Fitting a nanobody to a bacterial DsbD-like domain

Near the end of the target's chain, an arginine projects from a beta strand and meets aspartate and tyrosine side chains from a nanobody. It belongs to a bacterial protein containing the N-terminal domain of the thiol:disulfide interchange protein DsbD. All structures and binding effects described here come from computation, not measurement.

The target sequence: MLRRLALSGLVLSVCSAGAAWGGPADVVAVEATLERDDVWTFSVTVRHDDRDPDHWADWWRVRTADGRELGRRVLLHSHVAERPFTRDASIRVPRDVRIVFVEAHDKVHGLGGAAVRVDLGTTEGPGYRVRPRP

The starting nanobody: ELQLVESGGGLVQAGGSLTVSCAASGFTISDYSTGWSRQAPGKERELVAAIDTDGFTLYADTVKGRFTISRDNAKNTLYLQMNSLKPEDTAMYYCAKGRRRYSFGLDYWGQGTQVTVSG

Predicted starting complex, target first:
């Protein structure tokens, strides 16, 4: 935690608890279904407890372990009446990629919430299920 | 016409058990993800449990180990078994249907059944 402050000089205002109401957007469940070739449908459930109309989860993404974004789902403000909410996206995952991370972004905290690590070579794990091609 | 009709709500003492059920018509329950949400007065609607067409489930952390979602496909009926009930479980419980087979997204709701936990 302490070393993050040195890495991110911009974090000073975010670490100020009195300036931010609510918490970051957490990914709580992922369902990944292989559709065709390298294309996966990710069904992603996000919890975001913020009531501020200017503070909502605005996208989630799938990335590789080394940080390369494979795709994202833009989220409309209308989801603020749902807790948690689930949205889907079709995302190409290269065949040599086995581990992906699913993480949500909000307008205030950025990517500060819980992510889910998905091992596409298993059928399930903490926070996720994988449906390989039948 | 799509309909979801919840029943089985009522007053129960803390530590007790209750089953709520949802009779679905106008669609086949095994073709869609389905689930239960709840809403207490002054609070936002909370997903309680969901089940996809393959039987994989998602539970809210607050109910894990106490609540069980299940289906009877022959009766086209969704169930929520609630054990070890607590006063904070008091809410209107809504049956819900999603648009997709393999998603915990729910976007069509029934009228609800009230569950009240005293003590």
């Amino acid at each position: 935690m302490l070393r993050r402050l040195a890495l991110s000089g911009l974090v000073l205002s975010v670490c100020s608890a009195g300036a931010a109401w609510g918490g970051p957007a957490d990914v709580v469940a992922v369902e990944a279904t292989l559709e065709r070739d390298d294309v996966w449908t990710f069904s992603v459930t996000v919890r975001h407890d913020d009531r501020d109309p200017d503070h909502w989860a605005d996208w989630w993404r799938v990335r590789t372990a080394d940080g390369r974004e494979l795709g994202r789902r833009v989220l409309l403000h209308s989801h603020v009446a749902e807790r948690p909410f689930t949205r889907d996206a079709s995302i190409r995952v290269p065949r040599d990629v086995r581990i992906v991370f699913v993480e949500a972004h909000d307008k205030v905290h950025g990517l500060g919430g819980a992510a889910v690590r998905v091992d596409l070579g298993t059928t399930e794990g903490p926070g996720y299920r994988v449906r390989p091609r039948p | 016409e799509l309909q979801l009709v919840e029943s089985g709500g009522g007053l129960v003492q803390a530590g007790g058990s209750l089953t709520v059920s949802c009779a679905a018509s106008g669609f086949t329950i095994s073709d869609y993800s389905t689930g239960w949400s709840r809403q207490a007065p002054g609070k936002e609607r909370e997903l309680v449990a969901a089940i996809d067409t393959d039987g994989f489930t998602l539970y809210a952390d607050t109910v894990k180990g106490r609540f069980t979602i299940s289906r009877d496909n022959a009766k086209n009926t969704l169930y929520l078994q609630m054990n070890s009930l607590k006063p904070e479980d008091t809410a209107m419980y809504y049956c819900a249907k999603g648009r997709r087979r393999y998603s915990f997204g729910l976007d069509y709701w029934g009228q609800g059944t009230q569950v009240t936990v005293s003590g």

Residues are numbered sequentially along each chain, not by an antibody scheme. The arginine is target R131. It forms salt bridges with D52 and D54 in the nanobody's second binding loop, CDR2, and touches Y102 in the third, CDR3. That third loop also reaches target S43 and D88, while the nanobody's framework lies against a target loop at R83 and P84. Each variant is made from, and compared with, the best design so far, called the working design.

G105R, in CDR3, is strongly favored by the calculation. The glycine only grazes target T86, whereas the arginine rests against T86 and R87. Its positive charge sits close to target R73 and R87, so the added packing apparently outweighs any repulsion. This variant becomes the working design.

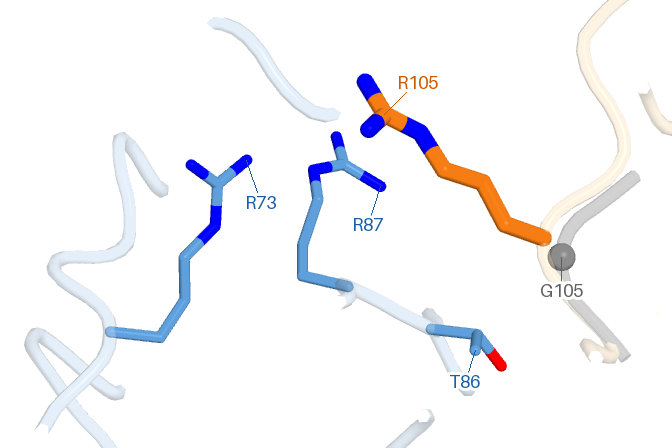
G105R, with the old residue in gray, the new one in orange, and target R73, T86 and R87 in blue. The close-ups each come from a single predicted structure, whose polar contacts are dashed; the text follows the consensus of the predictions, so the two can differ.

With S103D, also in CDR3, predicted affinity is far lower. The serine hydrogen-bonds to target S43 and D88 and has a backbone hydrogen bond to E31. The model cannot place the variant reliably, so its contacts are unknown, but a negative charge near D88 and E31 would plausibly be repelled.

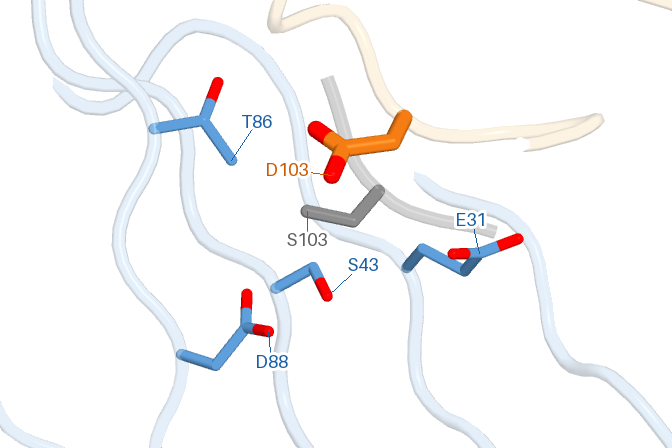
S103D with target E31, S43, T86 and D88.

Next door, Y102Q makes the nanobody much less likely to bind, by the model. The tyrosine lies against target R131, and no dependable complex emerges with glutamine. An aromatic ring offers arginine a broad, flat partner that a flexible amide probably cannot replace.

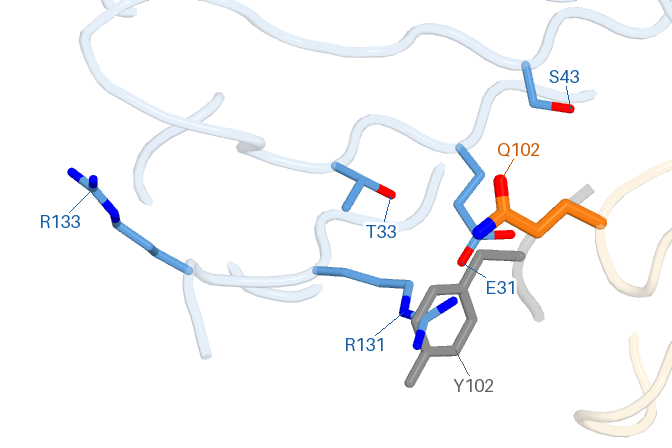
Y102Q with target E31, T33, S43 and R131.

F104T underperforms badly in silico. This CDR3 phenylalanine packs against target A29 and T86, with a backbone hydrogen bond to T86. The variant's position on the target is uncertain, but threonine is probably too short to cover the same surface.

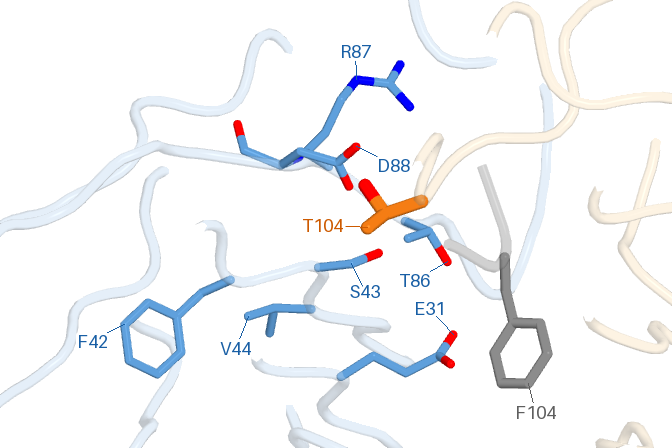
F104T overlaid on the earlier pose, with target E31, S43, T86 and D88.

The calculation strongly disfavors S103L. Leucine has no hydroxyl to offer target S43 and D88, and the model finds no convincing fit. A bulky, greasy group seems ill suited to this polar spot.

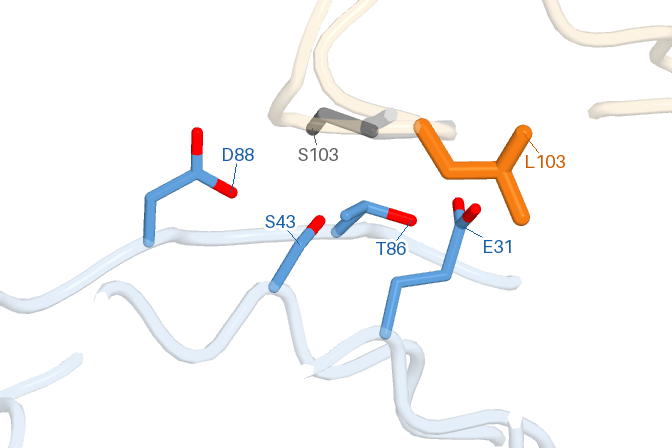
S103L overlaid on the earlier pose, with target E31, S43, T86 and D88.

In CDR2, F56L lowers predicted affinity sharply. In the working design, the phenylalanine leans on target E31 and R129. Leucine's contacts cannot be read with confidence, but it is smaller and lacks a flat face, which suggests that being hydrophobic is not enough here.

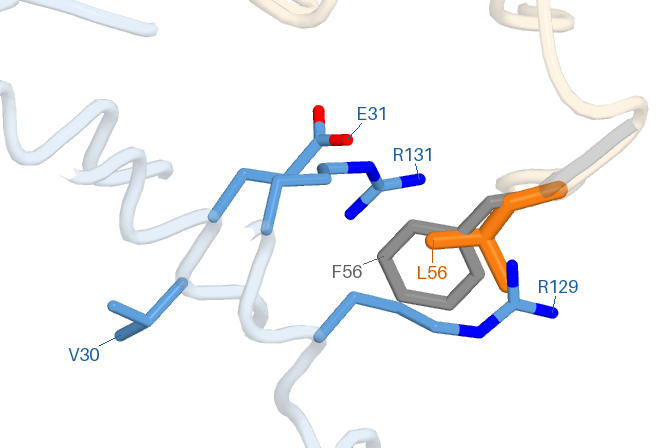
F56L overlaid on the earlier pose, with target V30, E31, R129 and R131.

The F104Y variant is far less likely to bind, according to the model. It keeps the ring that meets target A29 and T86 and adds only a hydroxyl, yet yields no reliable complex. There may be no room, or no hydrogen-bond partner, for that extra group.

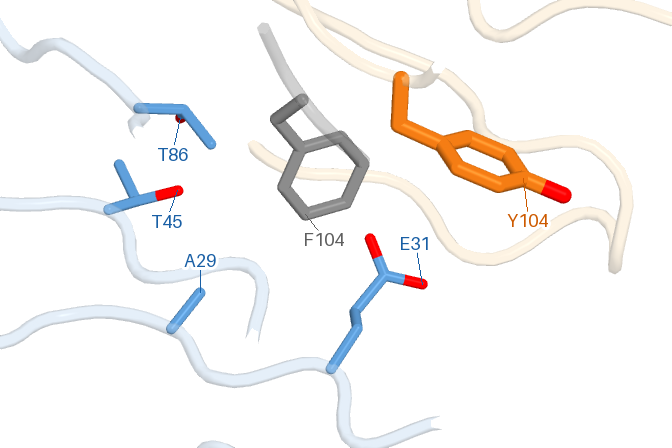
F104Y overlaid on the earlier pose, with target A29, E31, T45 and T86.

D54Y, in CDR2, is heavily disfavored by the calculation. It removes a salt bridge to target R131 and leaves the binding arrangement unresolved. Tyrosine can stack on arginine, but at this position the negative charge appears more useful.

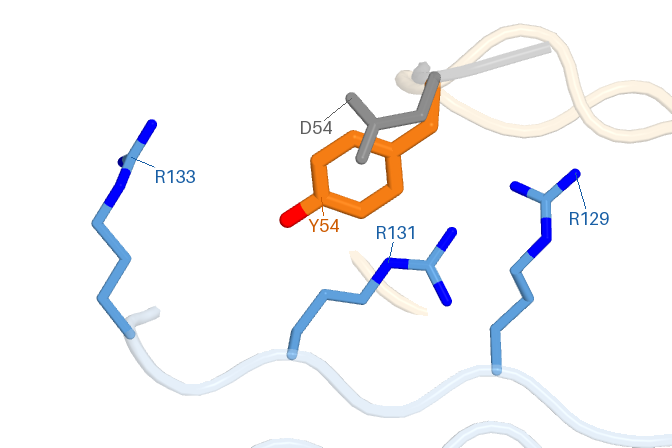
D54Y overlaid on the earlier pose, with target R129, R131 and R133.

Predicted affinity falls steeply with R100P. This CDR3 arginine lies against target D88 and forms a salt bridge with it. Proline removes the charge and constrains the backbone, and either change could explain why the model no longer settles on a complex.

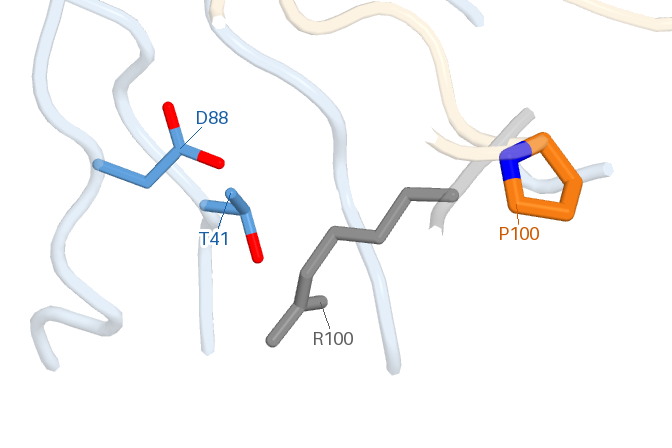
R100P with target T41 and D88.

R105Y underperforms the working design by a wide margin in silico. It removes the positive charge near target R73 and R87, but nothing trustworthy replaces the arginine's packing against T86 and R87. Perhaps a long, flexible chain fits where a rigid ring cannot, though the contacts alone do not explain the preference.

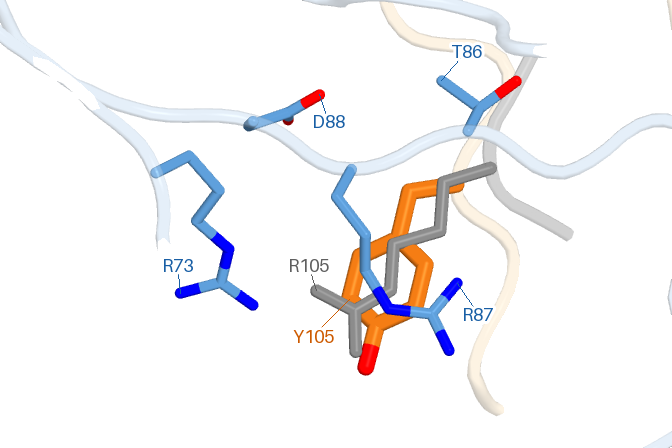
R105Y with target R73, T86, R87 and D88.

Back in CDR2, the model rates D52Y much less likely to bind. The aspartate has mixed surroundings, with a salt bridge to target R131 and the like charge of target E31 nearby. Tyrosine removes both effects and adds bulk. With no clear placement to inspect, the lost bridge and crowding are both possible causes.

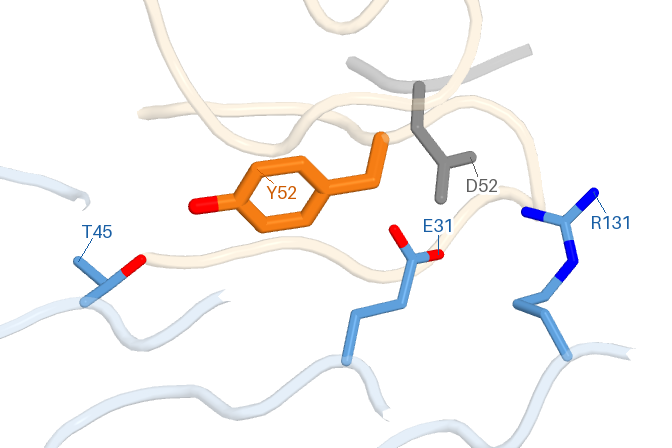
D52Y with target E31, T45 and R131.

D52E gives a far lower predicted affinity too. Glutamate keeps the charge and adds just one methylene group, yet the modelled complex becomes unreliable. The extra reach may misalign the acid with target R131 or push it toward E31.

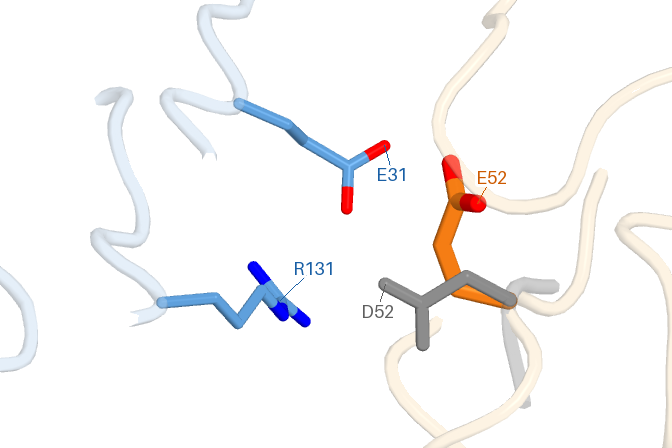
D52E overlaid on the earlier pose, with target E31 and R131.

S103G is strongly disfavored by the calculation. Glycine cannot make side-chain hydrogen bonds to target S43 and D88, may loosen the loop, and produces no well-defined complex. Taken with the aspartate and leucine results, this suggests a need for a small, neutral hydrogen-bond donor.

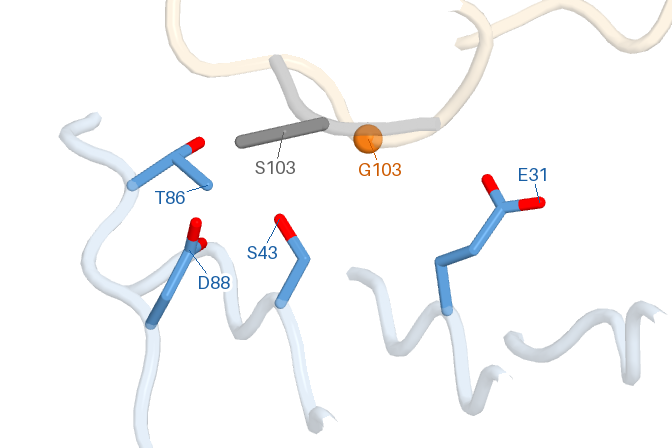
S103G with target E31, S43, T86 and D88.

In silico, D52N greatly underperforms. Asparagine is about the size of aspartate and should ease repulsion from target E31, but it cannot form the salt bridge to R131. Its actual contacts are uncertain. The substitutions at position 52 together imply that both charge and length matter.

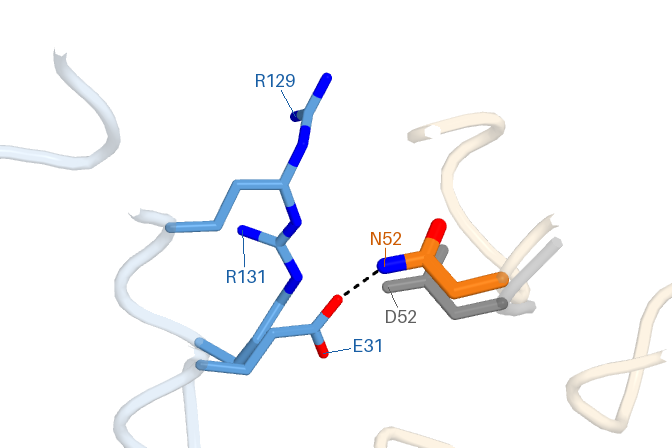
D52N with target E31, R129 and R131.

With F56W, predicted affinity is higher. Tryptophan keeps the phenylalanine's contacts with target E31 and R129 and extends over A29, V30, G127 and Y128. Elsewhere, nanobody R45 gains packing against target E82, as does nanobody D54 against target R131. The larger ring system probably helps by covering more of both strands. The working design now carries G105R and F56W.

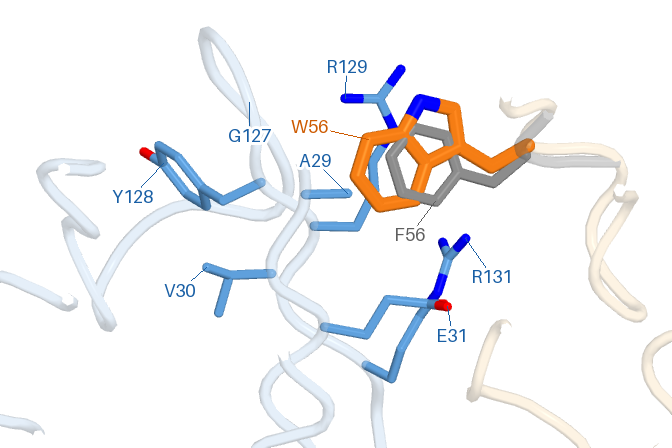
F56W with target A29, V30, E31, G127, Y128 and R129.

Tried on this new background, F104T is again far less likely to bind, by the model. The phenylalanine still sits against target A29 and T86, and the threonine variant has no credible placement. Tryptophan at position 56 evidently does not make up for losing this ring.

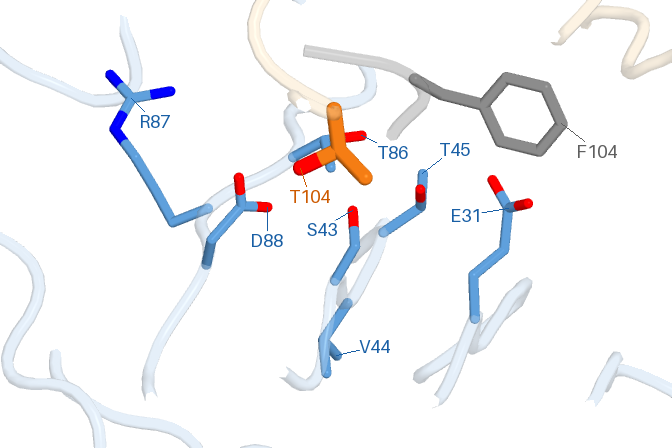
F104T overlaid on the earlier pose, with target S43, T45, T86 and D88.

The calculation strongly disfavors W56Y. The tryptophan spans target A29 to E31 and G127 to R129, while tyrosine leaves the complex poorly defined. As the phenylalanine and leucine results also suggest, a smaller side chain probably covers too little of this patch.

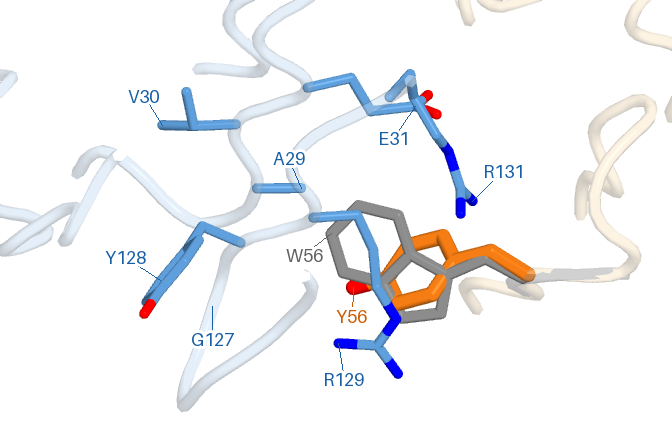
W56Y with target A29, V30, E31, G127, Y128 and R129.

The best design overall combines G105R and F56W. It far outperforms the starting nanobody in silico, and its interface is predicted with confidence.

Its sequence: ELQLVESGGGLVQAGGSLTVSCAASGFTISDYSTGWSRQAPGKERELVAAIDTDGWTLYADTVKGRFTISRDNAKNTLYLQMNSLKPEDTAMYYCAKGRRRYSFRLDYWGQGTQVTVSG

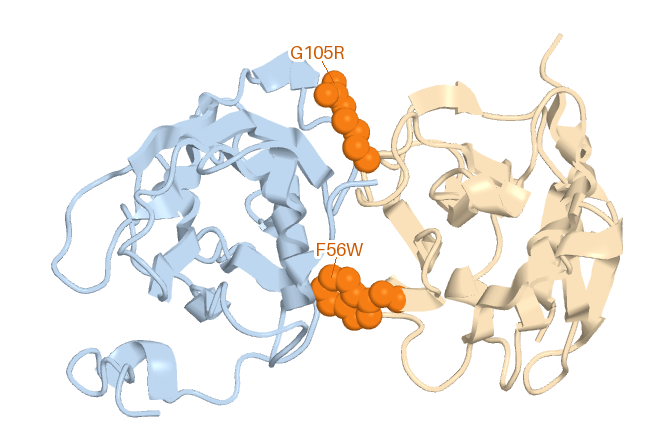
The whole final complex, with the target in pale blue, the nanobody in pale orange, and the side chains that differ from the start as orange spheres.

Against this target, the predictions favor broad packing around closely matched polar contacts. In CDR2, that means tryptophan at 56 to cover the strands around target E31 and R129, and aspartates at 52 and 54 to pair with target R131. In CDR3, it means arginine at 100 for target D88, tyrosine at 102 against R131, a small serine hydroxyl at 103 for S43 and D88, and phenylalanine at 104 over A29 and T86. Arginine is preferred at 105, where it lies along target T86 and R87 despite the positive charges nearby.

The framework also takes part in the modelled interface, although no variant tests it. Nanobody S37, E44, R45 and L47 engage the target loop from E82 to P84, and nanobody D61 forms a salt bridge with target R47.

The predictions argue against shrinking the aromatic side chains, adding a hydroxyl at 104, giving up the loops' salt bridges, lengthening the acid at 52, or replacing the serine at 103 with something charged, bulky or lacking a side chain. They also caution against removing a charge merely because a like charge is near: at both 52 and 105, the model prefers the charged residue to every neutral one tried.